Researcher: The target is a C2 domain-containing protein from Triplophysa, possibly just one domain of it.

Target sequence: MAFLYDVRLAFLVMLMLAQHLELTSAGVRVTGLRAENLSGADPSGNQADAYVKVNCNGVFRSMTEHRTDTDDPQWSAEFIIKNCEVGDTLALEVWDKDLIFDDHLYTCIIELKSGSYRITCPNKYYGTLYFDYIMF

Starting minibinder sequence: SLEERIEKKRKEYYEEALQYLLKVLGSIDEIISVKFKVIEHGNYLYPEYEIKVLHKGKERHFIVGYPDPV

Predicted starting complex, target first:
Amino acid sequence: MAFLYDVRLAFLVMLMLAQHLELTSAGVRVTGLRAENLSGADPSGNQADAYVKVNCNGVFRSMTEHRTDTDDPQWSAEFIIKNCEVGDTLALEVWDKDLIFDDHLYTCIIELKSGSYRITCPNKYYGTLYFDYIMF
Amino acid sequence: SLEERIEKKRKEYYEEALQYLLKVLGSIDEIISVKFKVIEHGNYLYPEYEIKVLHKGKERHFIVGYPDPV
């Protein structure tokens, strides 16, 4: 189910919020999400239809749309994950979309540290996931 | 009802989602779209806001996800 907002109203609300600084809860921002060489040595020649699930401390938070027919996908969306803080475990699961059952390719797991970091997460068989995270 | 629970989450999270974007960006040139969605994962529905903005001449695309299912 989806709902769209009037962008003029949303912009006015955002301007009003900018006039009154408020504290928000801590979290992590995940950006620059991309992968390379996802199918690796797949002899069939089929490219992946990849998407990524974002988890914090074993709990699902969000996922990307899949990128059709590419082993080198990029996702421009930046993910804001509230209540995922320094010391928590961020897990990015790489999946390949299929007609019946999607295939889990691998998972990149990191412990969050204060600051901003660029992560490279290679897998022997399924390529490399790249992303940045920023604690806020 | 399920529809009522979804609507409650939509209203509850609207201003918070915009506040997160302001915290991250500092300023916004233009809001391109604001969309509330529920994503099915396992046997649960997860709310999120998908927001596109123009910031310093560049389109930025944000997804604000929430930990509690509907």
């Amino acid at each position: 189910m989806a709902f769209l907002y009037d962008v003029r109203l949303a912009f006015l609300v955002m301007l009003m919020l900018a006039q009154h600084l408020e504290l928000t809860s801590a979290g992590v921002r995940v950006t620059g999400l991309r992968a390379e060489n996802l199918s690796g040595a797949d002899p069939s020649g089929n490219q992946a239809d990849a998407y990524v699930k974002v988890n914090c401390n074993g709990v699902f938070r969000s996922m990307t749309e899949h990128r059709t027919d590419t082993d080198d996908p990029q996702w421009s969306a930046e993910f804001i994950i509230k209540n995922c803080e320094v010391g928590d475990t961020l897990a990015l699961e790489v999946w390949d979309k299929d007609l019946i059952f999607d295939d889990h390719l691998y998972t990149c797991i990191i412990e969050l540290k204060s600051g901003s970091y660029r992560i490279t997460c290679p897998n022997k068989y399924y390529g490399t996931l790249y992303f940045d995270y920023i604690m806020f | 009802s399920l529809e009522e629970r979804i609507e409650k989450k939509r209203k509850e999270y609207y201003e918070e989602a915009l506040q997160y974007l302001l915290k991250v960006l500092g300023s916004i040139d233009e809001i391109i779209s604001v969309k509330f969605k529920v994503i099915e994962h396992g046997n649960y529905l997860y709310p999120e806001y998908e927001i596109k903005v123009l910031h310093k001449g560049k389109e930025r695309h944000f997804i604000v996800g929430y930990p509690d299912p509907v």

Modeller: All structures and binding outcomes here are computed predictions, not measurements.

Researcher: What does the binder substitution V24E do to binding?

Modeller: Nothing notable; predicted binding holds steady. Val24, in the binder's first helix, rests against target Arg29, and glutamate adds a salt bridge there. But the binder shifts, losing some packing on target Lys82 and Phe136, which may cancel the gain.

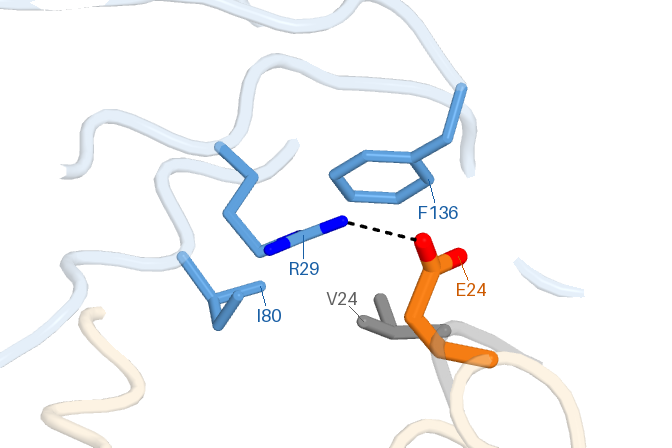
V24E near target Arg29, Ile80 and Phe136, with the old side chain gray, the new one orange and target residues blue. Only one of the repeated predictions is pictured each time, with dashes for its possible hydrogen bonds; the text counts only contacts that most of the models share.

Researcher: Should E16Y, L22W and H41Y together bind worse than the reference, our best design so far?

Modeller: Yes, far worse in the prediction. In the reference's first helix, Glu16 pairs with target Lys82, and Leu22 touches target Met14 and Ala18. His41, in the first strand, meets target Lys53 and Phe60. The variant has no reliable placement. Lost charge or added bulk could be responsible, but no one substitution can be blamed.

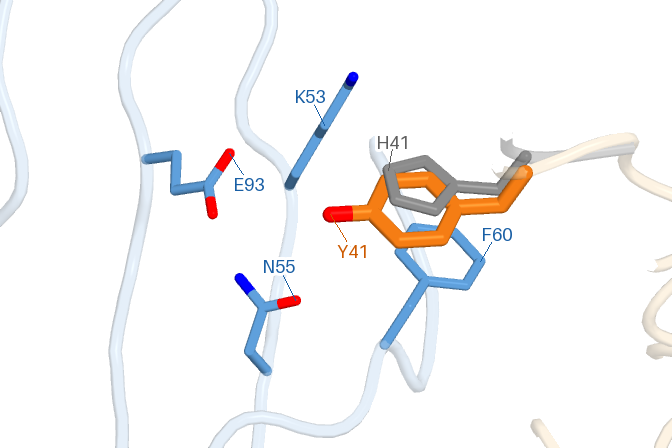
H41Y with target Lys53, Asn55, Phe60 and Glu93.

Researcher: With V64A, is binding tightened or loosened?

Modeller: Greatly loosened, by the look of the model. Val64, in the binder's third strand, packs against target Ile80, which alanine hardly reaches. The binder moves, and its Gly65 loses a backbone hydrogen bond to Ile80. Side-chain packing probably helps hold these strands together.

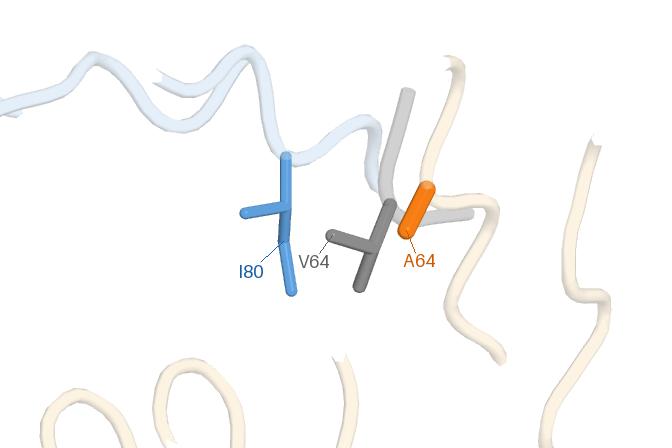
V64A beside target Ile80.

Researcher: Claim: L18T makes a better binder than the reference. Agree or disagree?

Modeller: Disagree; it is predicted to bind worse. Leu18, in the first helix, lies against target Val13 and Met14. Threonine keeps no stable contact, and the binder shifts. It seems too short and polar for this greasy target helix.

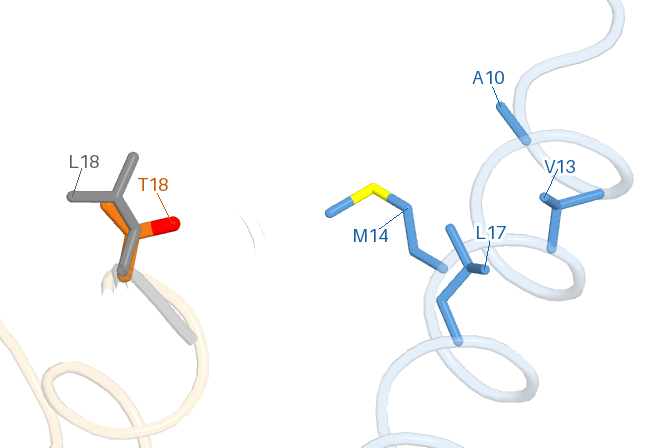
L18T facing target Ala10, Val13, Met14 and Leu17.

Researcher: What does H61F do?

Modeller: It strengthens predicted binding and joins the reference. In the third strand, both histidine and phenylalanine pack on target Ala77 and make a backbone hydrogen bond to target Glu78. The unchanged contacts don't explain the gain, though a nonpolar ring may suit alanine's methyl group better.

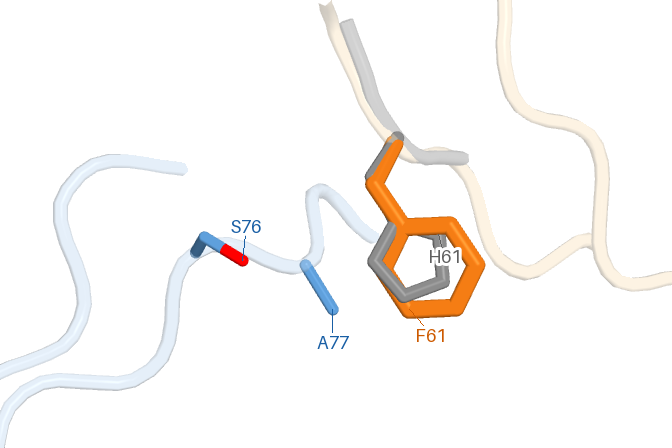
H61F beside target Ser76 and Ala77.

Researcher: Should L18D, Y46L and I63L together bind worse than the new reference?

Modeller: Yes, much worse, with no dependable predicted complex. Leu18 covers target Val13, Met14 and Leu17, and second-strand Tyr46 meets target Phe60. Third-strand Ile63 packs on target Ala77 and Phe79 while its backbone bonds to Glu78 and Ile80. A charge on Leu18's greasy patch is a plausible culprit given L18T, but the effects can't be separated.

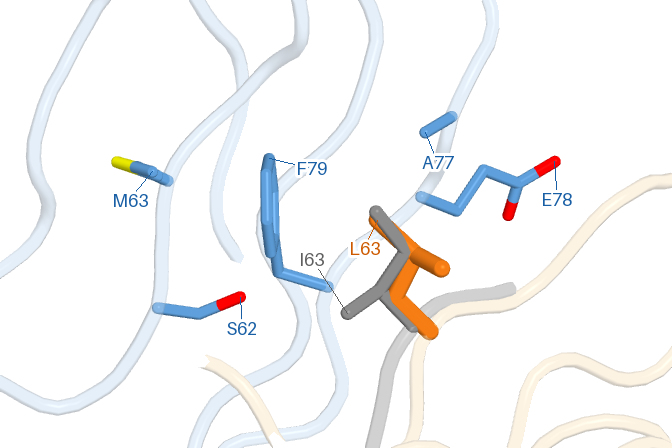
I63L among target Ser62, Met63, Ala77, Glu78 and Phe79.

Researcher: Does V24I tighten or loosen binding?

Modeller: The prediction is looser. Val24 now touches target Arg29, Ile80 and Phe136, and isoleucine keeps only the first two. The binder shifts, its Ile6 leaving target Met1 and its Arg10 leaving target Phe3 and Tyr5. Since glutamate was tolerated earlier, isoleucine's branched shape may matter more than its length.

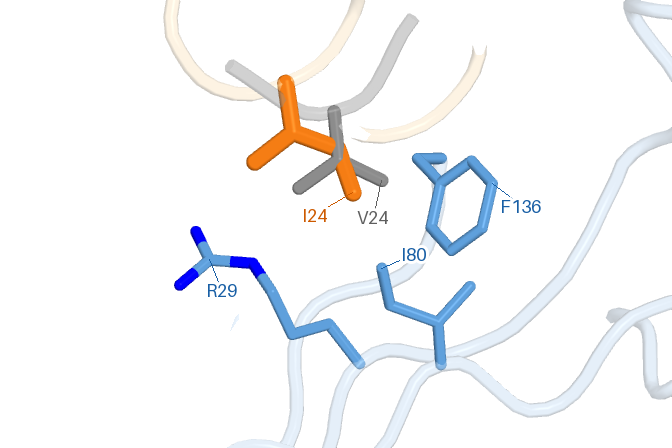
V24I with target Arg29, Ile80 and Phe136.

Researcher: Claim: Y20W improves on the reference. Agree?

Modeller: Disagree; it is expected to bind far worse. Tyr20, in the first helix, nestles among target Ser25, Ile80, Lys82 and Phe136. Tryptophan loses Ile80, and binder Ile6 and Arg10 again lose their contacts. The larger ring probably fits this site poorly.

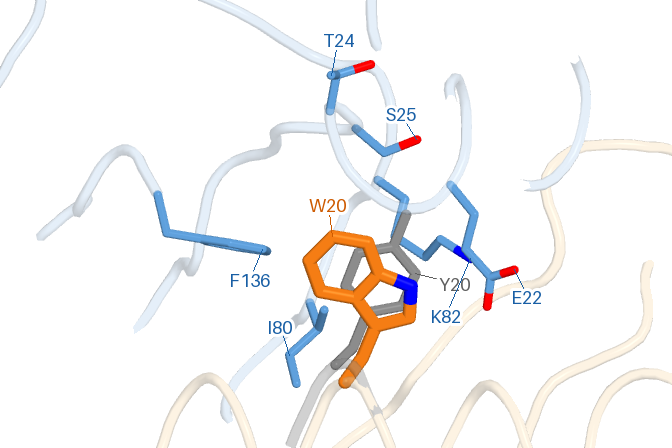
Y20W among target Glu22, Thr24, Ser25, Ile80, Lys82 and Phe136.

Researcher: What happens to binding with F62H?

Modeller: It weakens sharply in the prediction. Phe62, in the third strand, lies across target Glu78 and Ile80; with histidine, no trustworthy binding position emerges. A smaller, polar ring presumably covers Ile80 less well.

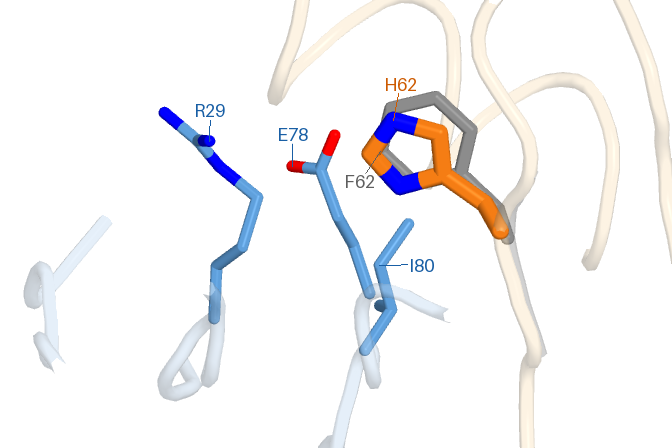
F62H laid onto the earlier design's pose, with target Arg29, Glu78 and Ile80.

Researcher: Should L22F bind worse than the reference?

Modeller: No, it is modelled as about the same, so leucine stays. Phenylalanine keeps this helix position's contacts with target Met14 and Ala18 but drops Leu17, while binder Arg10 gains packing on target Tyr5. Either hydrophobic shape seems acceptable.

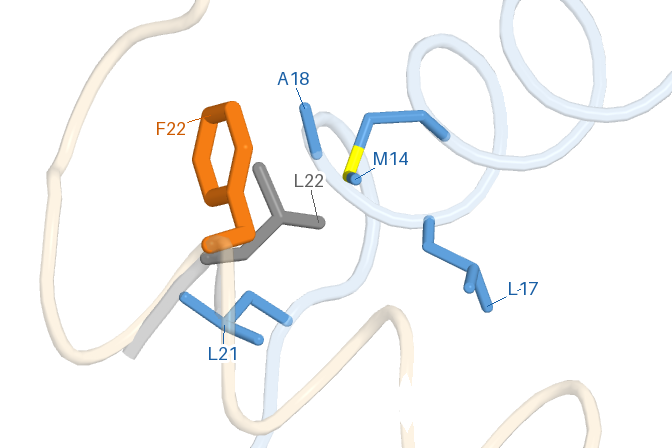
L22F facing target Met14, Leu17, Ala18 and Leu21.

Researcher: Is binding tighter or looser with E30F?

Modeller: Looser, going by the model. Glu30, in the first strand, only grazes target Phe11, and phenylalanine does no more. Binder Leu22 loses target Leu17, but the contacts offer no clear explanation.

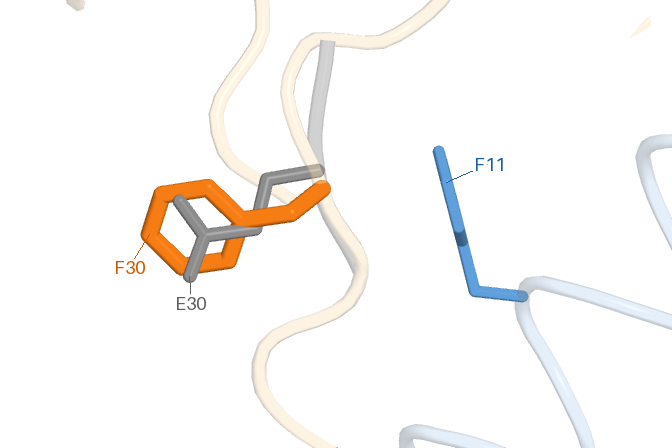
E30F near target Phe11.

Researcher: Claim: K23T is the better binder. Agree or disagree?

Modeller: Disagree; predicted binding is far worse. Lys23, in the first helix, lies against target Phe136, probably using its long hydrocarbon stem. Threonine makes no lasting contact, the binder shifts, and its Ile6 and Arg10 lose their partners.

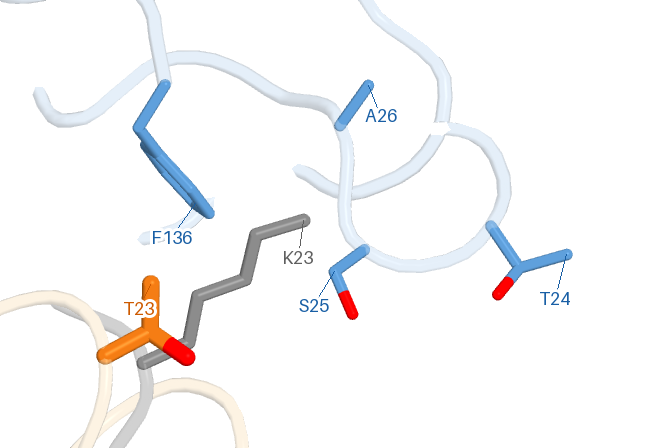
K23T with target Thr24, Ser25, Ala26 and Phe136.

Researcher: What do K37E, Y49F and R60K do together?

Modeller: They greatly weaken predicted binding, leaving the binder's placement uncertain. In the reference, first-strand Lys37 touches target Ala2, and second-strand Tyr49 packs on and hydrogen-bonds to target Tyr5. Third-strand Arg60 pairs with target Glu78, close to the like-charged target Arg29. Phenylalanine lacks the hydroxyl for the Tyr5 bond, but any of the three could contribute.

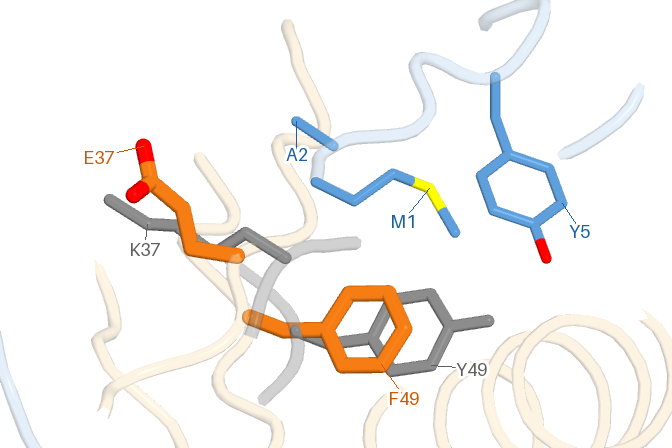
K37E and Y49F laid onto the earlier design's pose, with target Met1, Ala2 and Tyr5.

Researcher: Should Y49E on its own bind worse than the reference?

Modeller: Yes, far worse, as computed. Glutamate keeps neither the packing nor the hydrogen bond with target Tyr5. The binder shifts, and its Ile6 and Arg10 lose their contacts too. Tyrosine's ring and hydroxyl may both matter.

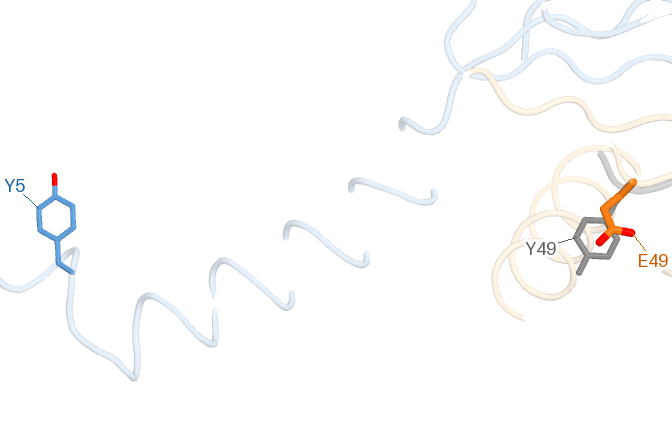
Y49E beside target Tyr5.

Researcher: Does R10K tighten or loosen things?

Modeller: It loosens predicted binding. Arg10, in the first helix, packs on target Phe3 and hydrogen-bonds to target Tyr5, whereas lysine finds no steady partner. Binder Ile6, Leu22 and Ile31 each lose a contact as well. The charge is unchanged, so arginine's flat, hydrogen-bonding tip is probably what counts.

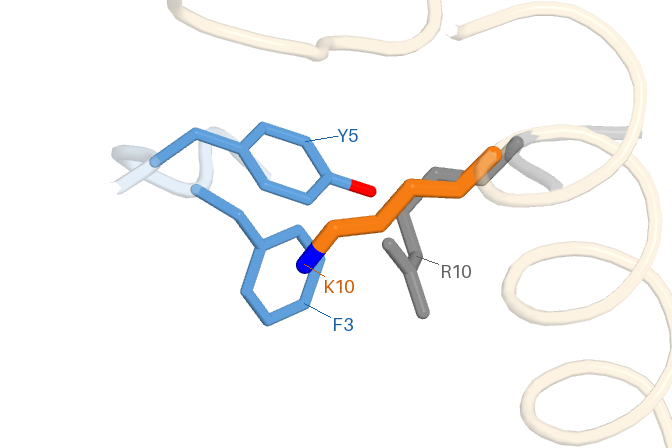
R10K with target Phe3 and Tyr5.

Researcher: Claim: E15V, K35L and G65A together beat the reference. Agree?

Modeller: Agree, they are predicted to bind better, and all three carry forward. Val15 in the first helix and Leu35 in the first strand keep the contacts with target Leu17 and Leu4 respectively, now with nonpolar side chains. In the third strand, Gly65 only brushes target Arg61 and Ile80, whereas Ala65 packs on Arg61 and makes backbone hydrogen bonds to target Ile80 and Lys82. Elsewhere, a few contacts come and go. Better hydrophobic matching and firmer strand pairing are both plausible, but neither is isolated.

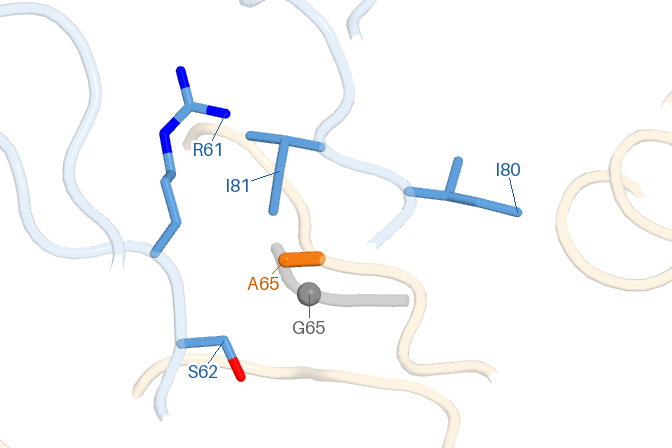
G65A with target Arg61, Ser62, Ile80 and Ile81.

Researcher: What do S33D, F36Y and R60L do to binding?

Modeller: Little in the prediction, so the reference stands. In the first strand, Asp33 skims target Val7 as serine does, while Tyr36 keeps the backbone bond to target Phe3 and adds packing on it. Leu60 gives up the salt bridge to target Glu78 but also removes the like charge near target Arg29. These and scattered changes elsewhere may offset one another.

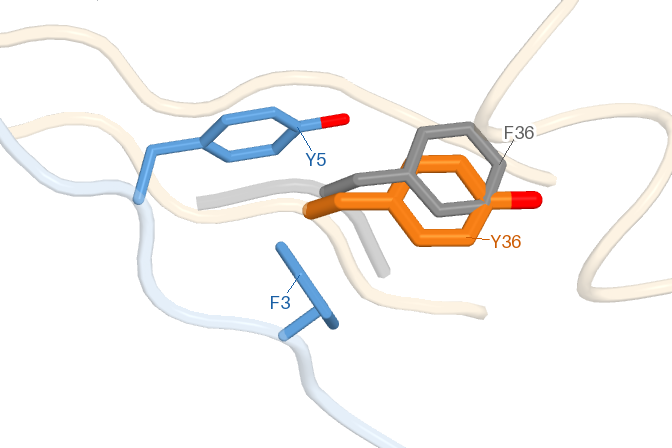
F36Y beside target Phe3 and Tyr5.

Researcher: Which design is best overall?

Modeller: The one carrying E15V, K35L, H61F and G65A, which is predicted to bind far better than the start, with a confidently modelled interface.

Final sequence: SLEERIEKKRKEYYVEALQYLLKVLGSIDEIISVLFKVIEHGNYLYPEYEIKVLHKGKERFFIVAYPDPV

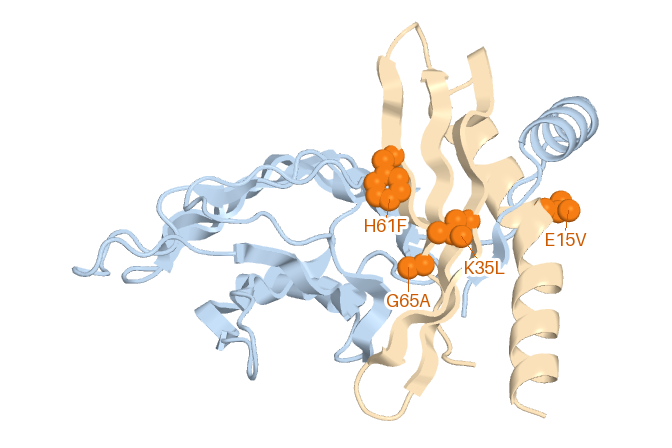
The final complex, with the target pale blue, the binder pale orange and side chains that differ from the start as orange spheres.

Researcher: What does this target want from a binder?

Modeller: The predictions favor backbone pairing in two places: binder Val34, Phe36 and Val38 along target Met1 to Tyr5, and binder Phe61, Ile63 and Ala65 along target Glu78 to Lys82. They favor nonpolar side chains on the latter stretch, with binder Phe61 against target Ala77, and binder Phe62 and Val64 covering target Ile80.

Around target Phe3 and Tyr5, they prefer the binder's Arg10 and Tyr49, which both pack and hydrogen-bond. Against the target's greasy helix, they prefer leucine at binder position 18 and leucine or phenylalanine at 22. Toward target Phe136, they favor binder Tyr20 and the long Lys23, with valine or glutamate at 24. Binder Val15, Leu35 and Ala65 are supported only as a set.

They disfavor shorter or more polar side chains at binder positions 18, 62 and 64, threonine at 23, glutamate at 49 and phenylalanine at 30. Even similar-looking substitutions, namely R10K, Y20W and V24I, are predicted to cost binding.